# Reading an antibody interface with a DUF2796 protein

The starting design is an antibody Fv that, as modelled, sits across a helix and neighbouring strands of its target, a DUF2796 domain-containing protein from Alphaproteobacteria.

Target: MKYLVFFLVLINISGYCDNHDNHHHEDHDHHHEDETKKKSLKAHQHGIGILNIAQQNNTIIFEFELPGYDVVGFEYKARKKEDVKKVKQAINTLSEYNNMFVINDEAKCKEKSNNSDIIIEGNHTEFRSKYILTCSNISNITKIKINYFETFSNSKKLNVNIVSKKIAKTYKLFSDNNIIKVKNYF

Starting design: VH: EVQLLESGGGVVQPGGSLRLSCAASGFDDDTPFSNWVRQAPGRGLEWVSAISGGGGNTYYADSVKGRFTISRDNSKNTLYLQMNSLRAEDTAVYYCAKQALEYIDGELRLGIYYWGQGTLVTVSS VL: DIVMTQSPLSLPVTPGEPASISCRSSQSLSFSFGRPRLDWYLQKPGQSPQLLIYLASNRFSGVPDRFSGSGSGTDFTLKISRVEAEDVGVYYCMQTNEHPYTFGQGTRLEIK

A model of the two together, with the target as the first chain:
């Protein structure tokens, strides 16, 4: 089995969805309960980000999906010069993975790939970033410190999904509880 | 107006070294990633290296890893590529290319929009 | 590394007729949210590459609407609805889904 993260975010939607404007949405179908989609296109609440962590062999992938408000203090499209500058600064901040997380040194991880983007979904703006690290001792990952809350002061909560060959697990993190203990996960 | 200008190309023997520079002007803010891309004569484009906006993270194609070093000096708005242990297959025009965040059709989009004119490196005996 | 494969590599076209260029990647280019990180560039003779299409389907500013891009997953297409003489050059697809970024081999478009 390849990576779930590549395709799957569904694990962390275990049931929390803010918008209901629904009207409906059904998807493709049917899966069934659809509270479908409206802005359920993954409308994200202010103060709640998503982090997906997945293993593929000796690589570990971190994908952040962050509400625009949590990153820059607003969700609308940036049009004023000041707001555009905040978005540019946020993208630069996301381009340094140490602003977002640190893995314990024993795993000997080095970043292979980094990219970030600003994405508009419906009437909301999101920031997305993806970090791919290669670890020569990946089984020695025992803890991951999340720096996101210190980096972006509007952030309050992060829903974390971790998938490896051994486990699939979820966490809720906050600024005062920002370390994930992951001994034997990878 | 945004402009990128490469310099430092020339003729060098195999095993030699060159340092390329890319001077940037017209940017209001730092850009997130800056890249070197090369094109051997009569051949296609090959991405060579990238560096993050703060300079803390660098990325290299396998063909140059260990021989080339990308760096930047933000006080001079200049990107560098130090090329050591040059080989005949490094002969190419070298472009710098910068990622930027721009409005396009009313949407703010991140992409690699700015390219220099290139500087030629020839590695020949 | 993600391998990008273009076809055809040479594309002679009569002015006014359509052209289509294919690009296939060895891995899906969807960033987590399904937006393909696939760009198309045109390099006219003697010039630097210029961006035409980004994120598979979005035209860059100033690009004529006769250019369009489509595709998802691993298969992408650039179409020119009516080729003009100024469209001559080499077209490249490029992925930015992960480092190292990689280009297709290029498609040389020429007027018959």
């Amino acid at each position: 089995m390849k990576y779930l993260v590549f395709f799957l975010v569904l694990i962390n939607i275990s049931g929390y969805c803010d918008n209901h404007d629904n009207h409906h949405h059904e998807d493709h179908d049917h899966h069934h309960e659809d509270e479908t989609k409206k802005k359920s296109l993954k409308a994200h609440q202010h103060g709640i980000g998503i982090l997906n962590i997945a293993q593929q062999n000796n690589t570990i992938i971190f994908e952040f999906e962050l509400p625009g408000y949590d990153v820059v203090g607003f969700e609308y499209k940036a049009r004023k010069k000041e707001d555009v500058k905040k978005v540019k600064q946020a993208i630069n901040t996301l381009s340094e993975y140490n602003n977002m997380f640190v893995i314990n040194d024993e795993a000997k991880c080095k970043e292979k790939s980094n990219n970030s983007d600003i994405i508009i979904e419906g009437n909301h703006t999101e920031f997305r970033s993806k970090y791919i690290l290669t670890c020569s001792n990946i089984s020695n990952i025992t803890k991951i410190k999340i720096n996101y809350f210190e980096t972006f002061s509007n952030s309050k909560k992060l829903n974390v999904n971790i998938v490896s060959k051994k486990i699939a697990k979820t966490y809720k993190l906050f600024s005062d509880n920002n370390i994930i203990k992951v001994k034997n996960y990878f | 107006e945004v402009q990128l200008l490469e310099s430092g190309g020339g003729v060098v023997q195999p095993g030699g070294s060159l340092r390329l520079s890319c001077a940037a002007s017209g940017f209001d803010d730092d850009t997130p990633f800056s890249n070197w891309v090369r094109q051997a004569p009569g051949r296609g484009l090959e991405w060579v290296s990238a560096i993050s906006g703060g300079g803390g993270n660098t990325y290299y194609a396998d063909s140059v890893k260990g021989r080339f070093t990308i760096s930047r000096d933000n006080s001079k708005n200049t990107l560098y590529l130090q090329m050591n242990s040059l080989r005949a297959e490094d002969t190419a025009v070298y472009y710098c290319a910068k990622q930027a965040l721009e409005y396009i059709d009313g949407e703010l989009r991140l992409g690699i929009y700015y390219w220099g004119q290139g500087t030629l490196v020839t590695v020949s005996s | 590394d993600i391998v990008m494969t273009q076809s055809p590599l040479s594309l002679p076209v009569t002015p006014g007729e359509p052209a289509s260029i294919s690009c296939r990647s060895s891995q899906s280019l969807s960033f987590s949210f399904g937006r393909p990180r696939l760009d198309w560039y045109l390099q006219k003779p003697g010039q630097s590459p210029q961006l035409l299409i980004y994120l598979a389907s979005n035209r860059f500013s100033g690009v004529p609407d006769r250019f369009s891009g489509s595709g998802s997953g691993t298969d992408f297409t650039l179409k020119i609805s009516r080729v003009e003489a100024e469209d001559v050059g080499v077209y490249y697809c490029m992925q930015t889904n992960e480092h190292p970024y990689t280009f297709g081999q290029g498609t040389r478009l020429e007027i018959k």

Numbering runs sequentially along each chain. Heavy CDR-H1 and CDR-H3 lie against the target helix around I91, while CDR-H2 hydrogen-bonds to target E96 in the adjoining loop. The light chain meets the strands around target N115 and R128. All structures and effects on binding here are computed, not measured.

## Candidate 1: heavy D29N

Q: Could heavy D29N cost the binder some of its grip?

A: No, the predicted grip stays about as before. This CDR-H1 aspartate only grazes target K88, and the neutral asparagine finds no lasting partner. The charge appears dispensable, and the starting design remains the current lead.

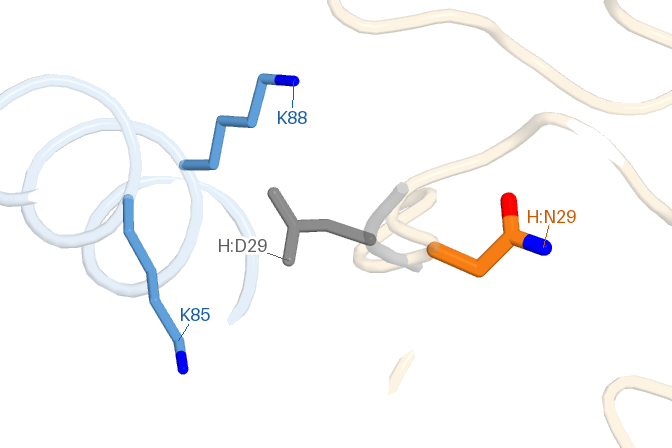
Heavy D29N with target K85 and K88, showing the old side chain in gray, the new one in orange and target residues in blue. These views use one predicted model apiece and draw its polar contacts as dashes; some don't hold up in repeat predictions, and the text doesn't count them.

## Candidate 2: heavy P32K

Q: I only have budget for variants that improve binding. Does heavy P32K qualify?

A: It doesn't; predicted binding is flat. In CDR-H1, proline rests on target I91, whereas lysine rests on target S95. The pose shifts, adding CDR-H3 packing but losing heavy D30's backbone hydrogen bond to target N92, perhaps an even trade.

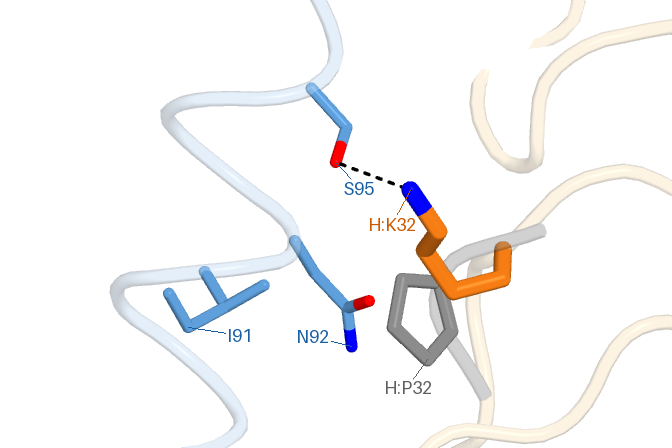
Heavy P32K with target I91, N92 and S95.

## Candidate 3: heavy E107F

Q: Suppose heavy E107F were present. Would this be a poorer binder?

A: No, it is predicted to be about as good. The CDR-H3 glutamate just brushes target I120, and phenylalanine settles against nothing. An aromatic ring presumably needs a surface to cover before it can help.

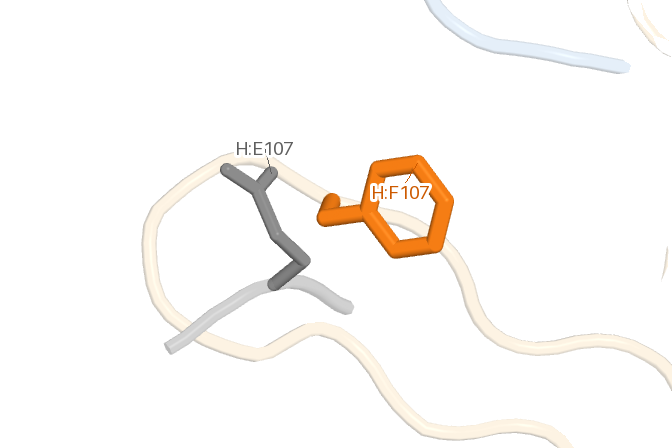
Heavy E107F, with the old binder laid onto the new pose and no target residue near enough to draw.

## Candidate 4: light R37N

Q: Can you tell me how binding shifts, if at all, with light R37N?

A: Predicted binding hardly shifts. The CDR-L1 arginine hydrogen-bonds to target N115 and the S116 backbone and forms a salt bridge with target D117. The shorter asparagine only skims N115. A new salt bridge between heavy D28 and target K88 may compensate.

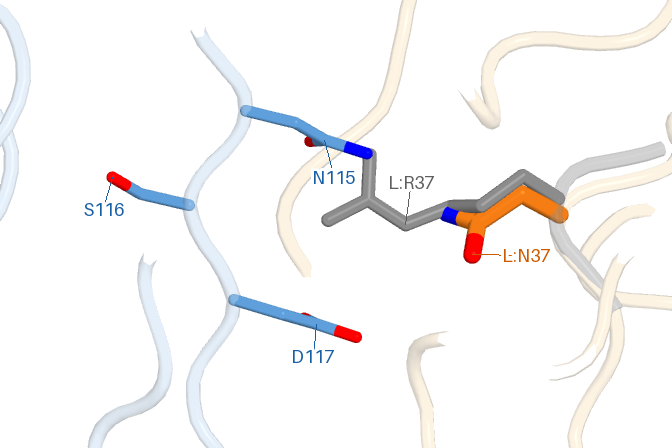
Light R37N with target N115, S116 and D117.

## Candidate 5: light S30V

Q: Would you expect light S30V to loosen the binder's hold?

A: No, the modelled hold is essentially unchanged. Neither serine nor valine at this CDR-L1 position keeps contact with the target. Light F33 gains a backbone hydrogen bond to target R128, with no evident benefit.

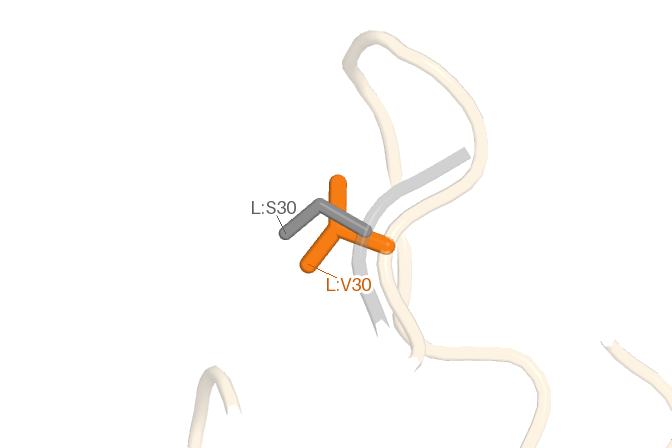
Light S30V, with no target residue near enough to draw.

## Candidate 6: heavy N57S

Q: Which direction does affinity move with heavy N57S?

A: Upward, in the prediction. The CDR-H2 asparagine already hydrogen-bonds to target E96, but serine engages it through both side chain and backbone. The smaller residue may let the loop settle around the carboxylate, which readily accepts hydrogen bonds. This becomes the current lead.

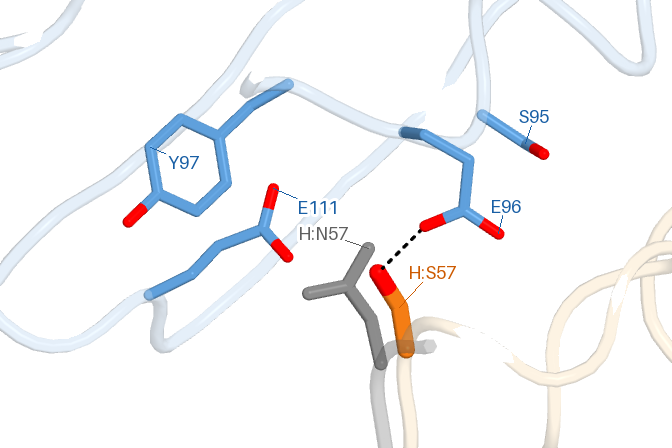
Heavy N57S with target S95, E96, Y97 and E111.

## Candidate 7: heavy S52M

Q: Could heavy S52M cost the binder some grip?

A: Yes, the predicted grip loosens greatly. Serine in CDR-H2 hydrogen-bonds to target E96; methionine lacks the hydroxyl and leans on target S95 instead. The pose shifts, and light F31 leaves target N115 and S116. A long, nonpolar side chain seems ill suited to this polar spot.

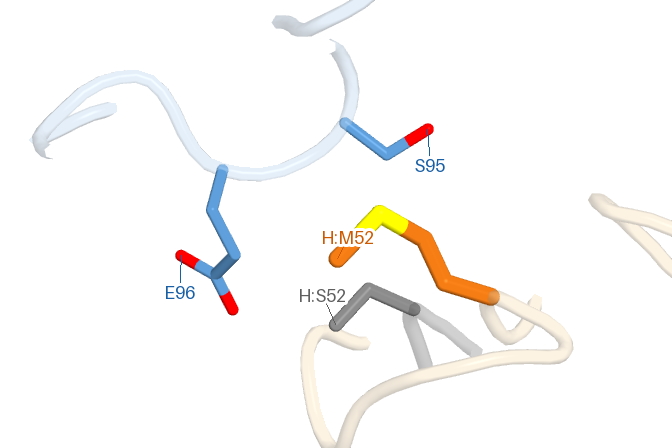
Heavy S52M with target S95 and E96.

## Candidate 8: heavy Y103P

Q: If I can only fund improvements, does heavy Y103P qualify?

A: It doesn't; computed binding is flat. The CDR-H3 tyrosine lies against target A78 and hydrogen-bonds to its backbone, while proline does neither. The contacts don't explain why this costs so little.

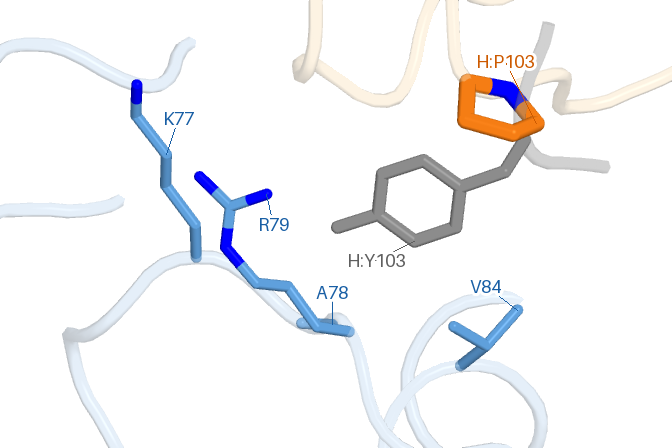
Heavy Y103P with target K77, A78, R79 and V84.

## Candidate 9: heavy P32Y

Q: Suppose heavy P32Y were present. Would this be a poorer binder?

A: No, a better one is predicted. Proline touches only target I91. Tyrosine keeps that contact, reaches target S95 and S116, and hydrogen-bonds to the S116 backbone. Heavy G53 also gains a backbone hydrogen bond to target N92. Since lysine brought no gain here, the broad ring and its hydroxyl probably matter more than length. The current lead is now heavy P32Y/N57S.

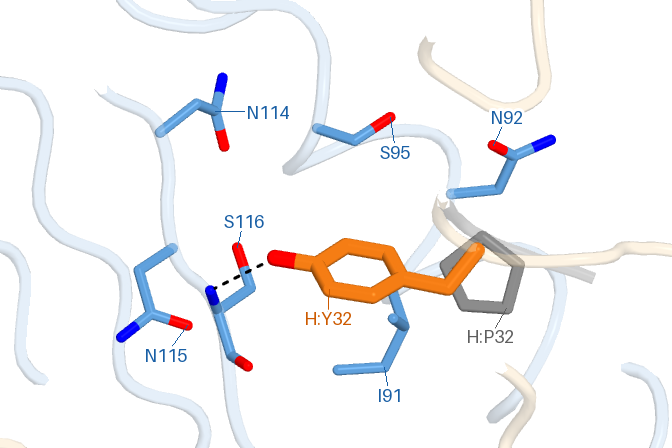
Heavy P32Y with target I91, N92, S95, N114, N115 and S116.

## Candidate 10: heavy G56R

Q: How does binding shift, if at all, with heavy G56R?

A: It stays about level in the model. This CDR-H2 glycine hydrogen-bonds to target E96 through its backbone. Arginine lies against E96 instead and, despite the opposite charge, forms no salt bridge.

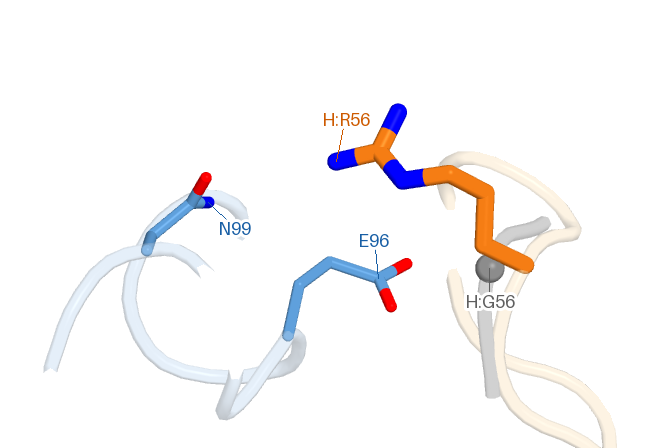
Heavy G56R with target E96 and N99.

## Candidate 11: light F33L

Q: Would you expect light F33L to loosen the hold?

A: No, the predicted hold is much the same. The CDR-L1 ring rests on target R128, which leucine scarcely reaches. Aromatic rings often pair well with arginine, but this pairing appears to add little.

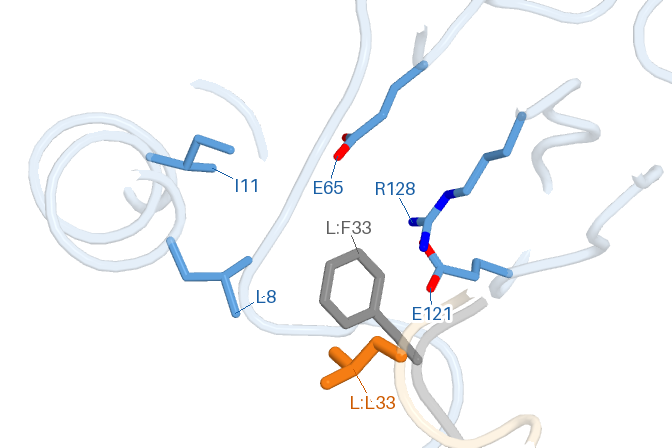
Light F33L with target L8, I11, E65, E121 and R128.

## Candidate 12: heavy S52T

Q: Which direction does affinity move with heavy S52T?

A: Nowhere much; predicted affinity stays put. Threonine preserves serine's hydrogen bond to target E96 and adds packing on target S95 and E96. Set beside methionine, this suggests the position needs a small side chain with a hydroxyl.

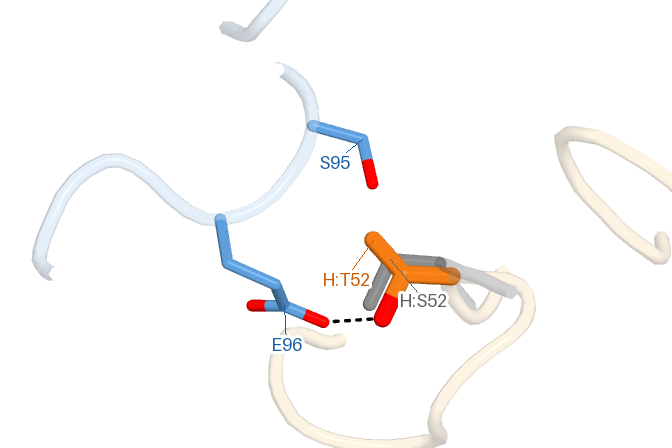
Heavy S52T with target S95 and E96.

## Candidate 13: light G34L

Q: Could light G34L cost the binder some grip?

A: Yes, the modelled grip loosens sharply. The CDR-L1 glycine has no stable target contact, whereas leucine presses on target N115, D117, R128 and K130. The pose shifts, and heavy Y32 and G53 lose their hydrogen bonds to the target. Leucine may crowd this polar, charged patch, or the loop may need glycine's flexibility.

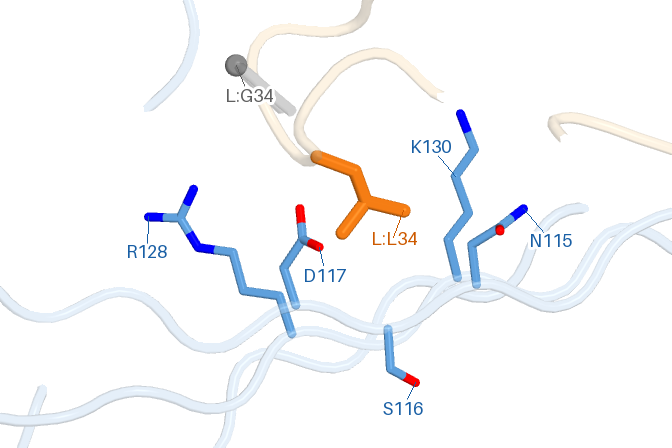
Light G34L, with the old binder laid onto the new pose, beside target N115, S116, D117, R128 and K130.

## Candidate 14: heavy G53K

Q: My budget covers only improvements. Does heavy G53K qualify?

A: It qualifies; predicted binding goes up. In CDR-H2, glycine's backbone hydrogen bond to target N92 gives way to lysine packing on that residue. As the pose shifts, heavy T31 and Y32 also engage N92, and heavy D30 forms a salt bridge with target K88. This fuller hold on the helix apparently outweighs the lost hydrogen bonds from heavy Y32 to target S116 and from the heavy S57 backbone to target E96. The mutation joins the current lead.

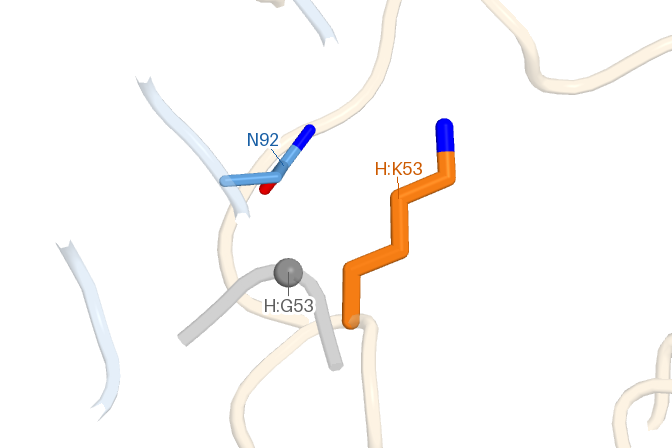
Heavy G53K with target N92.

## Candidate 15: heavy L101W

Q: Suppose heavy L101W were present. Would this be a poorer binder?

A: Yes, a far poorer one is predicted. The CDR-H3 leucine fits against target K88 and I91. Tryptophan keeps I91, reaches target D117 and makes a backbone hydrogen bond to K88, but heavy Y32 comes off target N92 and S95. The bulky ring probably disturbs how its neighbours sit on the helix.

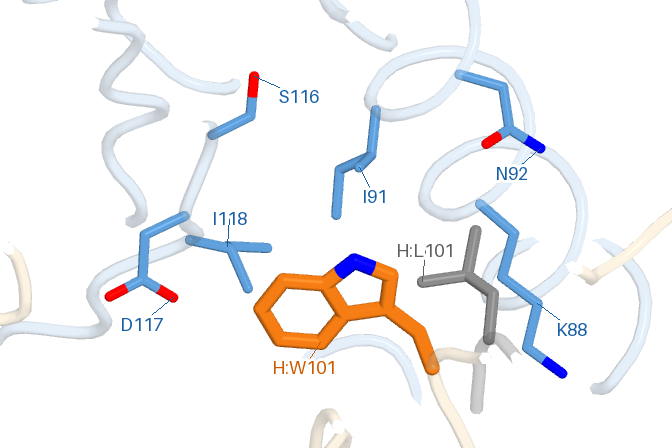
Heavy L101W with target K88, I91, N92, S116, D117 and I118.

## Candidate 16: light F31V

Q: Can you tell me how binding shifts, if at all, with light F31V?

A: There is no clear predicted shift. Valine gives up the CDR-L1 ring's contact with target K130, and light R35 loses its salt bridge to target D117. These contacts seem expendable, so the current lead stands.

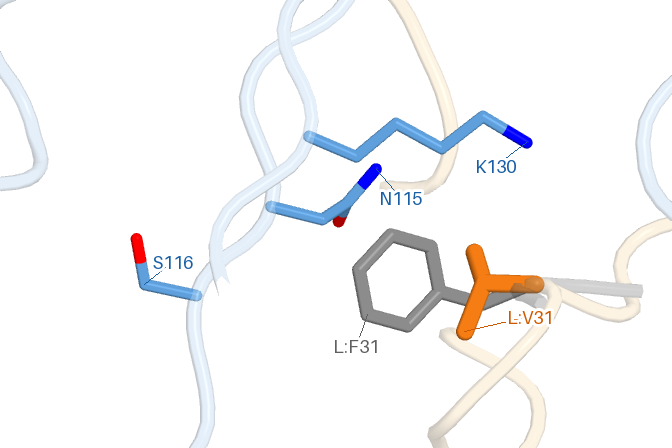
Light F31V with target N115, S116 and K130.

## The resulting design

The best design carries heavy P32Y/G53K/N57S. It is predicted to bind far better than the start, with a confidently modelled interface.

Final design: VH: EVQLLESGGGVVQPGGSLRLSCAASGFDDDTYFSNWVRQAPGRGLEWVSAISKGGGSTYYADSVKGRFTISRDNSKNTLYLQMNSLRAEDTAVYYCAKQALEYIDGELRLGIYYWGQGTLVTVSS VL: DIVMTQSPLSLPVTPGEPASISCRSSQSLSFSFGRPRLDWYLQKPGQSPQLLIYLASNRFSGVPDRFSGSGSGTDFTLKISRVEAEDVGVYYCMQTNEHPYTFGQGTRLEIK

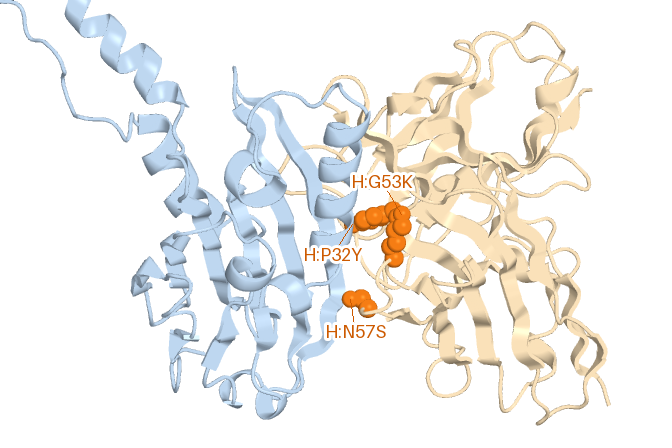
The whole final complex, with the target pale blue, the binder pale orange and side chains that differ from the start as orange spheres.

## What this target wants

The predictions favor a close heavy-chain fit along target K88, I91, N92 and S95. That means tyrosine at heavy 32, lysine packing at heavy 53 and a moderately sized leucine at heavy 101, with heavy D30 pairing with K88.

Around target E96, they favor hydrogen-bond donors: serine or threonine at heavy 52, supported by the backbone of heavy 54 to 56. Serine is also preferred to asparagine at heavy 57, although its direct contacts do not persist in the final pose.

Light 31, 33 and 37 each tolerate the smaller residue tried, while light 34 seems best left as glycine. The predictions argue against leucine there, methionine at heavy 52 and tryptophan at heavy 101, all of which add bulk and new contacts but displace existing ones.